Designing a minibinder against a bacterial GST N-terminal domain-containing protein

The problem at this site is how to cover a greasy, uneven surface with charges along its edges. Two helical stretches of the target and the loops beside them present leucine, valine, isoleucine, proline and small alanines, bordered by arginines and a lysine. A binder has to bury the nonpolar parts closely without stranding a charged or polar group away from water.

The target sequence is MAATLYSIPPSHPALAAKLMLRRVGLEHRVIELPPGLHAAVVRARGFERGTVPALVIDGRRVQGSRAISRHLDELFPGVLFPTEPGQRARVAEAEEWGEREFQPVPRRIFRWILARDPEARAELARESKLPFAGLQARTTAPIARKFATAVGASEEQVRRDIATLPEQLERVDACIADGTIGGEEPNAADFQIATTVHALMRFPQLRPLIEGRPAADLARRVVGEPREVPVRVPDEWVDGART

The starting binder, a helical protein of 74 residues, is DDDDEIEKFIDKIEKEMDESDNKDYAQFLKFRAFLFRELVKELSKDGLLDDPNFRKKLFSDFYEDLRSISKYFK

Computed backbone of the complex, before any changes:
């Protein structure tokens, strides 16, 4: 069975897909694409959208972390979803909330920062070892603005995302406490939610809001130790979310 | 030869870079050509660049993306 996953390095939903493929034991290849060029490759591969994760398995194209989890459940029943219908429904609901409401949060915050912060762009360019990092940071602002616009990462939205983050983390903690996620064997909702928590922990200013929670333990167990990125939002946005 | 087609496509981008009146747009094109070379290295591992239909679609979509971004330069 031949499986190829298209990914980009900062994509936590693509990371969720990688983890799910490993969890079901499916042999696969991962092609890491340059952010901003990935859409052209994904569409050239025959996908309807230019987004990742994008999976090709035995000639079939499956796109999006939730679509991939459902396809893998068809191939490997009972691994990513429990078989008991009530438990299955809770896992499916948590995964859907995670994909629709939670997953976009770190993406919006990151893209907003890159659209407004040339120092953050320059630092990320230097880490990638691209030539002329300072000049690249200046000339990539239009692209960063396009990417932020595409996901609705306005200042107003990002401020709301940060302000509501404690409430979303309480929901994650509640899902762990009631056993929907956080069990010995990770399910589809575990991968969806843990990769989002992990992505949030990469922001130095947001990490303290998460440390000490069951959500932080989940992210570390399912994904691993988050490596921080050198990005910032205005301090007052995070101070208002602290409780 | 697929290597020739890829290099000709990169040369097309670099020519537009050299002819551009807008220095920021020209530098943007320089970075996109560099990134395209890195992309080619990654895609070569999977053999996708041997497929002429994939190459045609890739080049067309890549160039269309460049044009869609040009409006964000003053």
């Amino acid at each position: 069975m031949a499986a190829t996953l298209y990914s980009i390095p900062p994509s936590h939903p693509a990371l969720a897909a990688k983890l799910m493929l490993r969890r079901v034991g499916l042999e696969h290849r991962v092609i890491e694409l340059p952010p901003g060029l990935h859409a052209a490759v994904v569409r050239a591969r025959g996908f309807e959208r230019g987004t990742v994760p994008a999976l090709v398995i035995d000639g079939r194209r499956v796109q999006g972390s939730r679509a991939i989890s459902r396809h893998l459940d068809e191939l490997f029943p009972g691994v990513l979803f429990p078989t008991e219908p009530g438990q299955r429904a809770r896992v499916a609901e948590a995964e859907e909330w995670g994909e629709r409401e939670f997953q976009p949060v770190p993406r919006r915050i990151f893209r907003w920062i890159l659209a407004r912060d040339p120092e953050a762009r320059a630092e990320l360019a230097r880490e990638s070892k691209l030539p002329f990092a300072g000049l690249q940071a200046r000339t990539t602002a239009p692209i960063a603005r396009k990417f932020a616009t595409a996901v609705g990462a306005s200042e107003e939205q990002v401020r709301r995302d940060i302000a509501t983050l404690p409430e979303q983390l309480e929901r994650v903690d509640a899902c762990i406490a009631d056993g929907t996620i956080g069990g010995e064997e990770p399910n589809a909702a575990d991968f969806q939610i843990a990769t989002t928590v992990h992505a949030l922990m990469r922001f130095p200013q947001l990490r303290p809001l998460i440390e000490g929670r069951p959500a932080a333990d989940l992210a570390r167990r399912v994904v691993g130790e988050p490596r921080e990125v050198p990005v910032r939002v205005p301090d007052e946005w995070v101070d208002g979310a602290r409780t | 030869d697929d290597d020739d087609e890829i290099e000709k496509f990169i040369d097309k981008i670099e020519k537009e870079m050299d002819e551009s009146d807008n220095k920021d747009y020209a530098q943007f094109l320089k970075f996109r050509a560099f990134l395209f070379r890195e992309l080619v290295k990654e895609l070569s591992k999977d053999g996708l660049l041997d497929d002429p239909n994939f190459r045609k679609k890739l080049f067309s979509d890549f160039y269309e993306d460049l044009r869609s971004i040009s409006k964000y330069f003053k």

It meets the target mainly through its second and third helices. Every structure and binding outcome here is predicted by computation, and none is measured. Mutations always refer to the binder, and each mutant is built on and compared with the current lead, which at first is the starting design.

1. F36R+L39E+E42I seems to diminish predicted affinity. In the binder's second helix, Phe36 only grazes target Leu37, Leu39 lies against target Pro34 and Val41, and Glu42 rests on target Ile31. The mutant cannot be placed reliably, so its new contacts are unknown. A carboxylate between proline and valine would be costly to bury, which makes L39E my suspect, though the mutations are not tested separately.

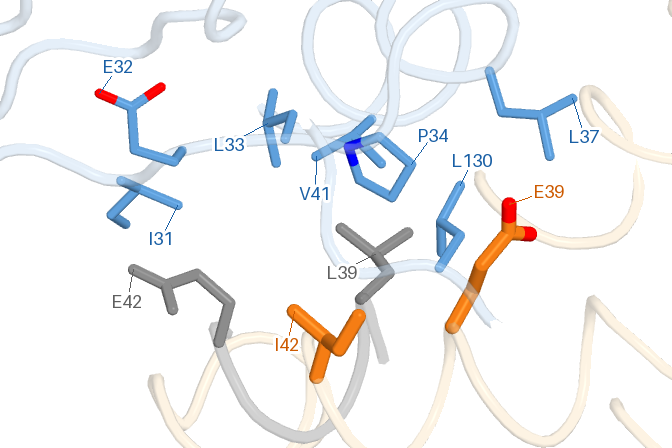
L39E and E42I near target Ile31, Pro34, Leu37 and Val41, with old side chains in gray, new ones in orange and target residues in blue. In every panel, a dashed line is a polar contact in that particular model; the text counts only contacts that most of the models share.

2. My guess from the model is that L58F leaves binding about unchanged. Leucine at this third-helix position covers target Ala40 and Val41, and phenylalanine covers the same pair. Elsewhere, binder Phe31 picks up target Thr139. There is apparently room for a ring here, but it reaches nothing new, and the starting design remains the current lead.

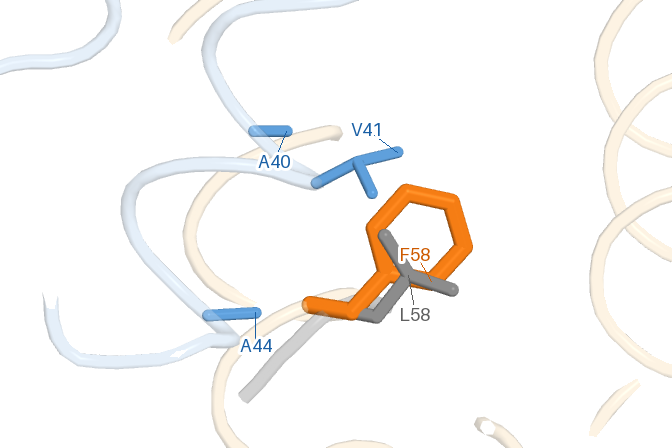
L58F beside target Ala40, Val41 and Ala44.

3. The F34E+K45L+F54L form of the binder is predicted to grip the target much less tightly. Binder Phe34 normally sits on target Pro131 and Phe54 on target Ala44 and Arg45, while binder Lys45 hardly reaches target Arg29. No dependable arrangement emerges for the mutant. Removing an aromatic ring from each of the two contacting helices, and putting a charge in place of one, is a plausible cause.

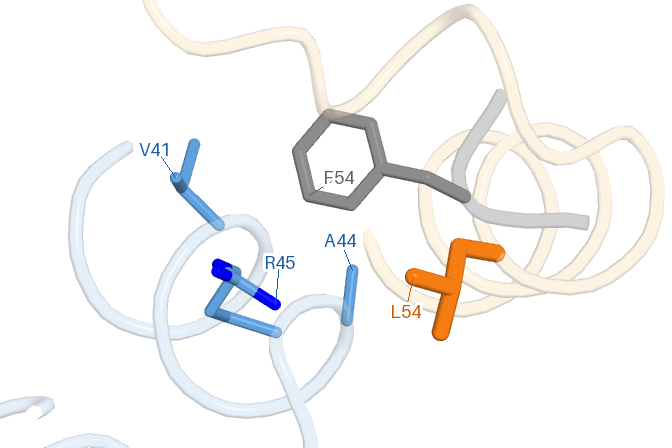
F54L beside target Val41, Ala44 and Arg45.

4. Q27F+F36Y+I69V seems to lower the computed affinity. In the binder's second helix, Phe27 and Tyr36 turn glancing contacts into real packing, the first with target Leu135 and Thr139, the second with target Leu37. In the third helix, Val69 keeps isoleucine's contact with target Ile143, while Phe62 moves from target Leu37 to Ala40. The added contacts do not explain the loss, although the smaller valine may fit more loosely.

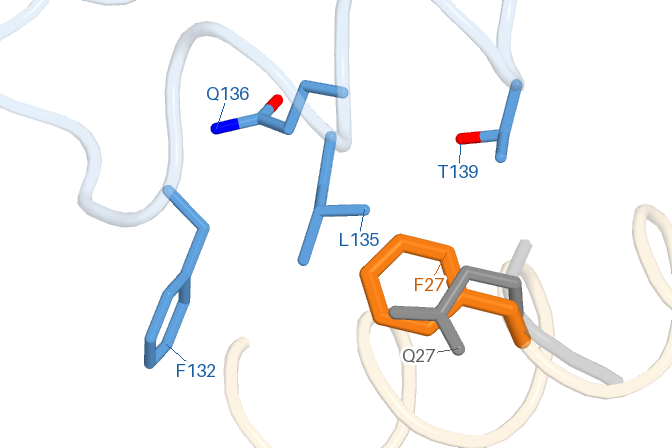
Q27F among target Phe132, Leu135, Gln136 and Thr139.

5. My reading of the prediction is that F31L+L58F+Y72W strengthens binding greatly. Near the end of the binder's third helix, Tyr72 lies on target Pro142 and Lys146. Tryptophan keeps both, extends to target Arg145 and Thr149, and adds a hydrogen bond to Arg145 involving the backbone. A broad indole suits the flat proline ring and the aliphatic stems of those basic residues. Binder Leu31 keeps target Leu135 and Gln136 but gives up Phe132, and binder Phe58 stays on target Ala40 and Val41, now joined by binder Phe62 and Phe54 respectively. L58F alone was neutral, which points toward the other mutations or their combination, but tryptophan cannot be credited by itself. All three are carried forward in the current lead.

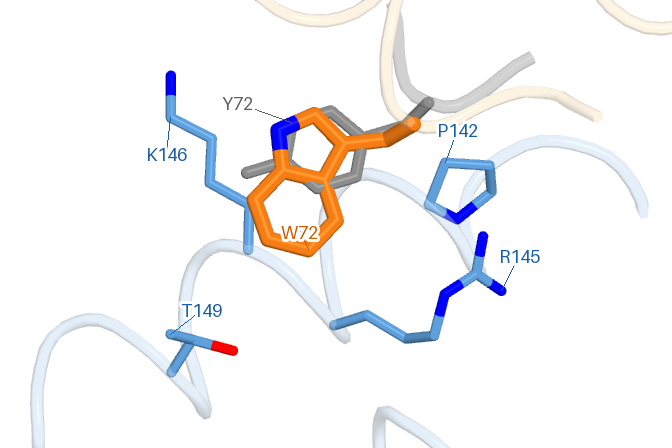
Y72W against target Pro142, Arg145, Lys146 and Thr149.

6. The F34M+L39M+F54N form is expected to hold the target far less tightly. In the current lead, Phe34 covers target Pro131 and Phe132, Leu39 covers target Pro34 and Val41, and Phe54 spans target Val41, Ala44 and Arg45. The mutant has no trustworthy docked structure. Methionine preserves nonpolar character but is more flexible, and asparagine is small and polar, so all three patches may suffer.

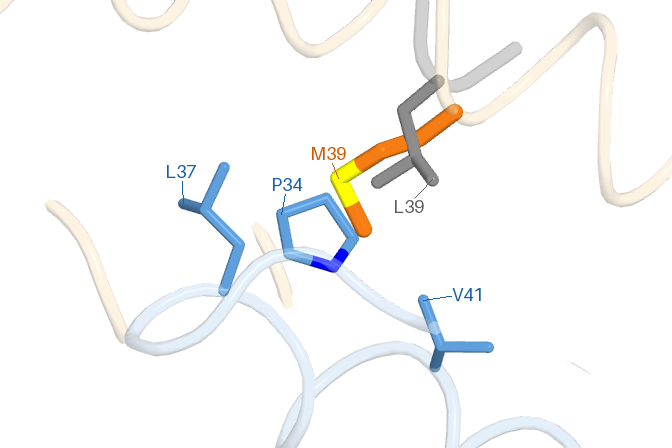
L39M near target Pro34, Leu37 and Val41.

7. L43V seems to weaken the modelled binding. Both leucine and valine at this second-helix position touch target Val41, so the contacts alone do not account for the difference. Valine is shorter, and its branching next to the backbone is less comfortable in a helix. Either could loosen the fit.

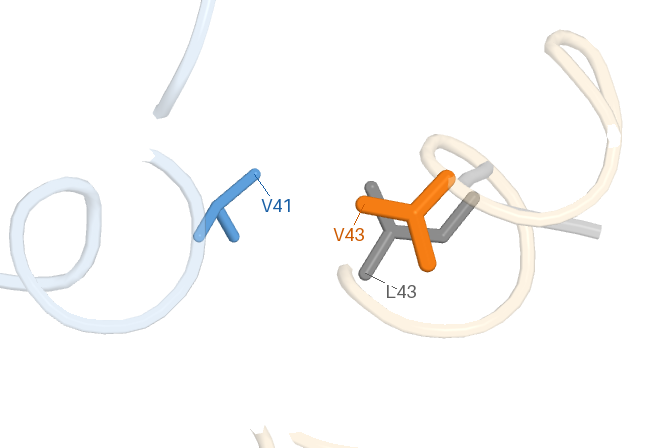
L43V beside target Val41.

8. My guess is that Q27F, now on its own, reduces predicted affinity. Binder Gln27 lies along target Leu135 and Thr139 in the current lead, whereas phenylalanine keeps only Thr139. Binder Leu31 also loses target Leu135, and binder Phe54 loses target Val41. I infer that the rigid ring disturbs the seating of the binder where glutamine can adapt. It may have contributed to the loss in mutant 4 as well.

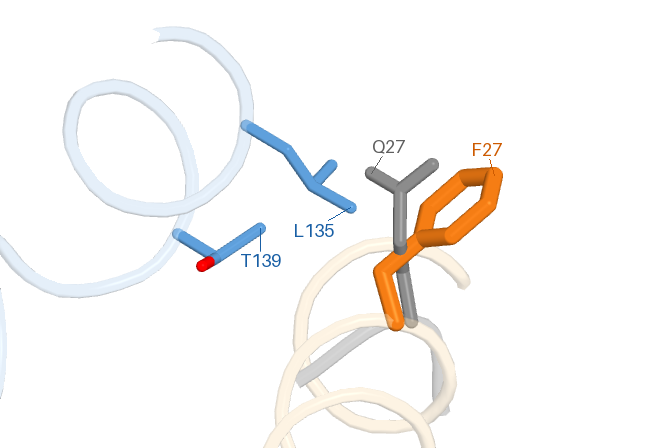
Q27F beside target Leu135 and Thr139.

9. The K57A form of the binder grips the target less tightly in the prediction. Lys57, in the third helix, runs along target Arg43 and Ala44. Alanine reaches only Ala44, and a new contact between binder Asp61 and target Arg43 does not make up the loss. Lysine beside arginine looks unfavorable on charge alone, but its long hydrocarbon stem probably supplies useful packing while its amine stays in water.

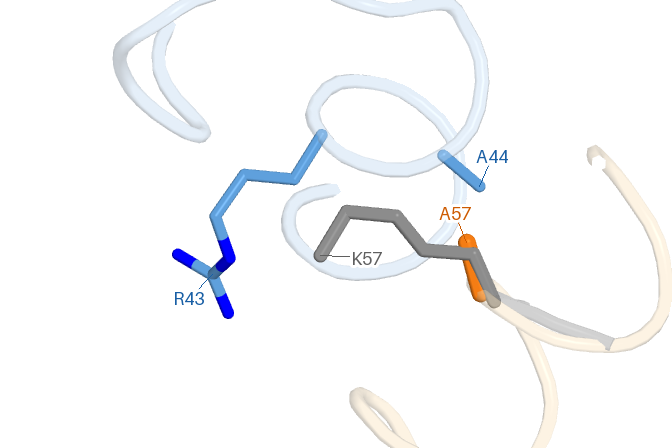
K57A beside target Arg43 and Ala44.

10. K57Y seems to cut predicted affinity sharply. With tyrosine replacing the lysine that lies along target Arg43 and Ala44, the binder no longer settles into a credible position, so I cannot inspect the new contacts. Taken with the alanine result, this suggests that the position needs reach in a slender, flexible form, and perhaps the charge too.

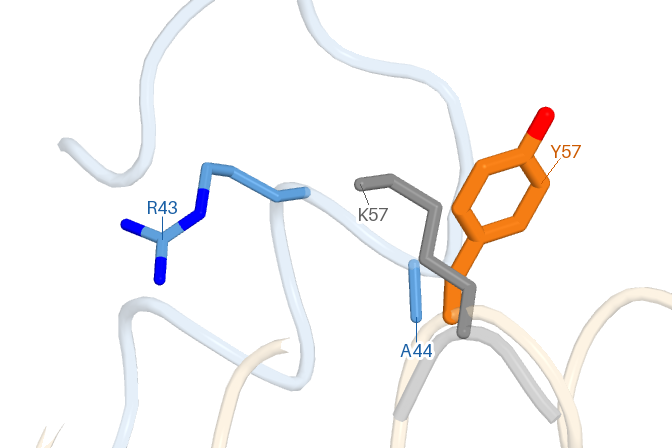
K57Y laid onto the current lead's pose, beside target Arg43 and Ala44.

11. My expectation from the model is that D46H strengthens binding. At the end of the binder's second helix, Asp46 forms a salt bridge with target Arg29 and touches target Ile31, both on a strand. Histidine keeps Ile31 and exchanges the salt bridge for a hydrogen bond to Arg29 involving the backbone. An exposed ion pair is often worth little, and a largely neutral ring may sit better against isoleucine than a carboxylate does. D46H joins the current lead.

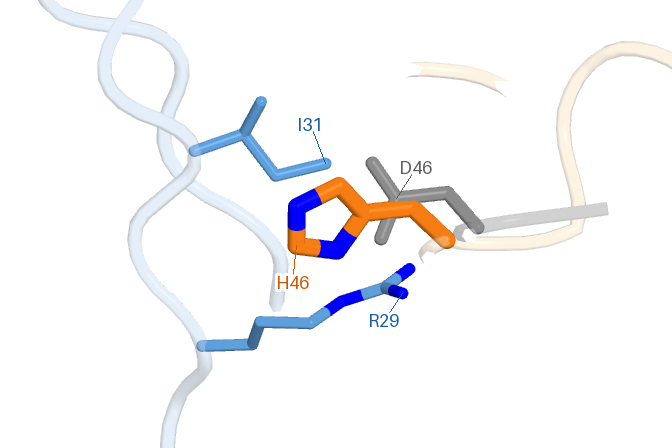
D46H beside target Arg29 and Ile31.

12. The L35K+F54Y+S68P form is computed to bind far less tightly. Binder Leu35 normally covers target Leu37 and Pro131, Phe54 covers target Val41, Ala44 and Arg45, and Ser68 hydrogen-bonds to target Lys146. The mutant's placement is too uncertain to interpret. Each mutation is a possible liability: a charge in a nonpolar patch, a hydroxyl on a packed ring, and a proline within the third helix.

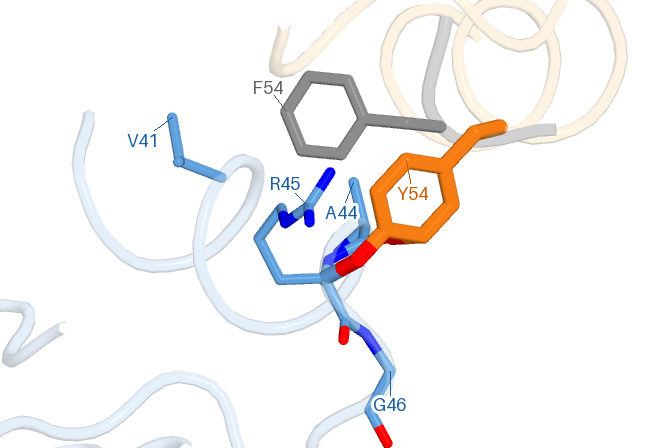
F54Y near target Val41, Ala44, Arg45 and Gly46.

13. R32K seems to diminish predicted affinity severely. Arginine and lysine at this second-helix position both lie against target Leu37, and binder Gln27 even gains target Leu135, so the contacts leave the drop unexplained. In the starting model, Arg32 also hydrogen-bonds to the backbone of target Gly36, although that bond is not seen in the current lead. Since charge is conserved, I suspect the reach and flat shape of the guanidinium group matter.

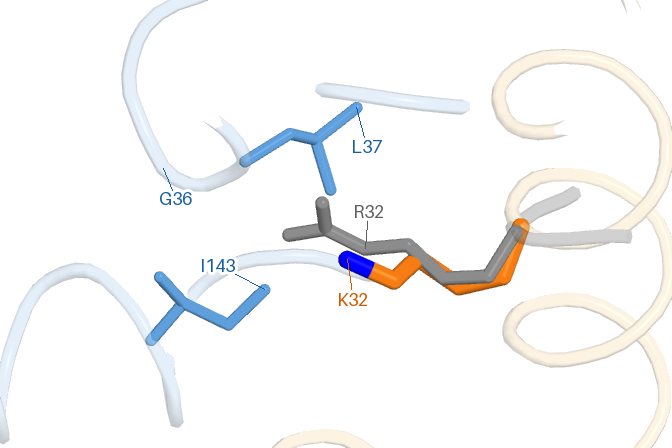
R32K near target Gly36, Leu37 and Ile143.

14. My guess is that L39R+F54K+I69V greatly weakens the computed binding. Binder Leu39 and Phe54 both cover target Val41, and Ile69 meets target Ile143. The prediction offers no reliable complex for the mutant. It would bring two positive charges onto a nonpolar patch, with Lys54 also close to target Arg45, and that looks more damaging than trimming the isoleucine.

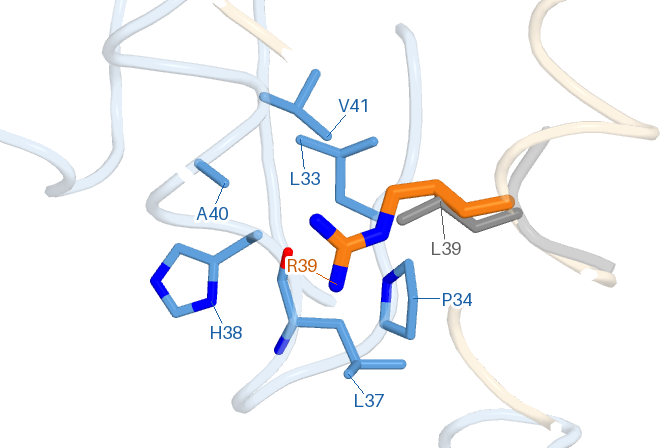
L39R laid onto the current lead's pose, near target Pro34, Leu37, Ala40 and Val41.

15. The F54Y form of the binder, with no other mutation, is predicted to grip far less tightly. Tyrosine keeps target Ala44 and Arg45 and gains a hydrogen bond to target Arg61, but loses phenylalanine's contact with target Val41. Binder Leu48 also gains a backbone hydrogen bond with target Arg45. Satisfying the hydroxyl may draw the ring off its nonpolar seat, at a cost the new bonds do not repay. This mutation could be enough to explain mutant 12.

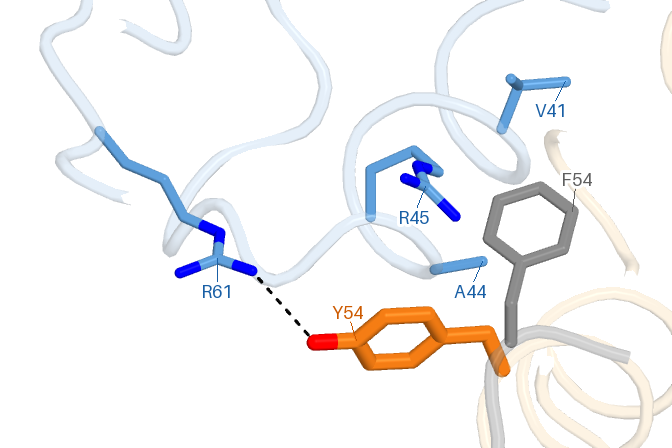
F54Y among target Val41, Ala44, Arg45 and Arg61.

16. L43R+F58Y+F73W seems to reduce the modelled affinity drastically. Binder Leu43 and Phe58 both lie on target Val41, with Phe58 also on Ala40, while Phe73, in the binder's tail, rests on target Pro142. The mutant finds no convincing binding mode. Crowding a charge and a hydroxyl around Val41 is my likeliest explanation, and the tryptophan's own effect remains unknown.

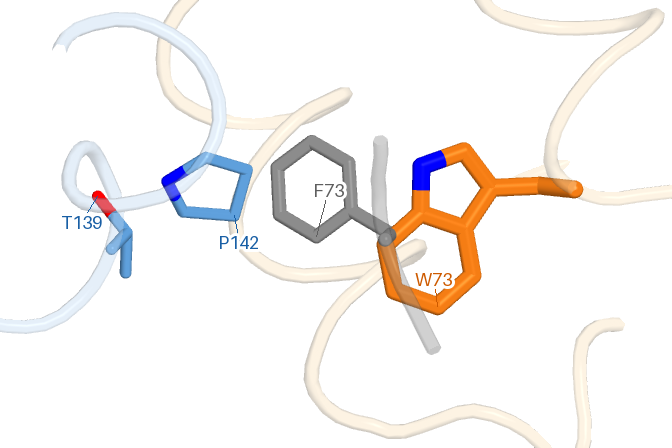
F73W laid onto the current lead's pose, near target Thr139 and Pro142.

17. My reading is that I69Y improves predicted binding. Isoleucine at this third-helix position touches only target Ile143, while tyrosine keeps it and reaches target Lys146. Binder Phe73 also gains target Ile143, and binder Gln27 gains target Leu135 and Thr139. The ring probably bridges the isoleucine and the lysine's stem, at an edge where its hydroxyl can stay hydrated. I69Y is carried forward.

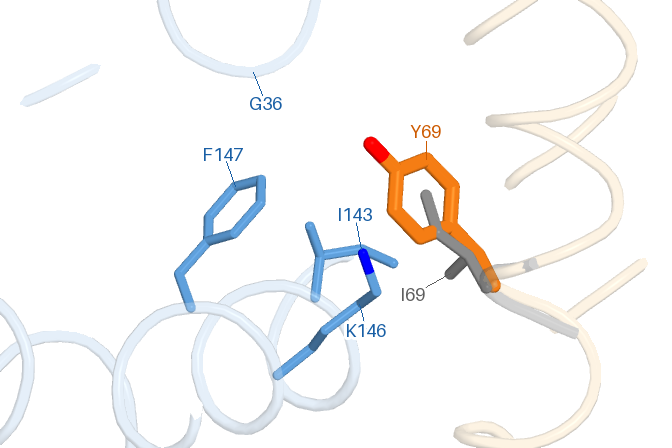
I69Y among target Gly36, Ile143, Lys146 and Phe147.

The best design overall carries F31L+D46H+L58F+I69Y+Y72W and is predicted to bind far better than the start. Its sequence is DDDDEIEKFIDKIEKEMDESDNKDYAQFLKLRAFLFRELVKELSKHGLLDDPNFRKKFFSDFYEDLRSYSKWFK

Its interface is modelled with confidence. Binder Arg32 hydrogen-bonds to the backbone of target Gly36, and binder Asp61 and Asp65 form salt bridges with target Arg43. Binder His46 still rests on target Ile31, though its hydrogen bond to Arg29 is no longer seen.

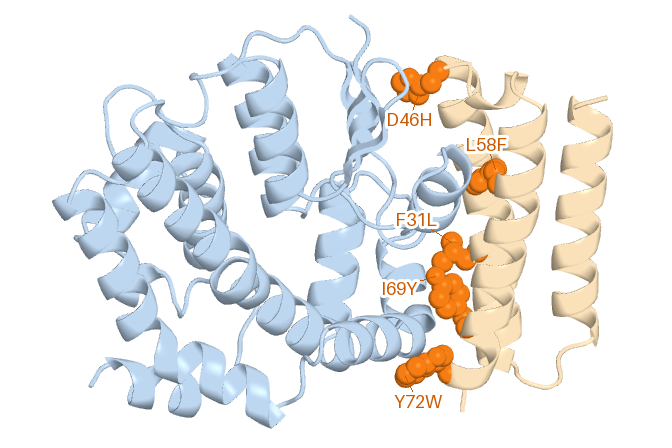
The final complex, with the target in pale blue, the binder in pale orange and side chains that differ from the start as orange spheres.

The predictions favor a close, nonpolar cover over target Leu37, Ala40, Val41 and Ala44. On the binder, that means phenylalanine at 54, leucine at 43, and leucine or phenylalanine at 58. Leu35, Leu39 and Phe34 extend that cover toward the target's loops and look worth keeping, though they were changed only in combinations. Along the target helix from Pro142 to Thr149, the models favor large aromatics: tyrosine at binder position 69 and, with less direct evidence, tryptophan at 72, which arrived together with Leu31 and Phe58. Around the edges, they prefer binder Arg32, Lys57, Gln27 and His46.

They disfavor charges or hydroxyls in the patch around target Val41, shortening binder residues 43 or 57, and the rings tried at 27 and 57. Even conservative swaps such as R32K and F54Y carry large predicted costs, and a new hydrogen bond is no assurance of a gain when nonpolar packing is lost with it.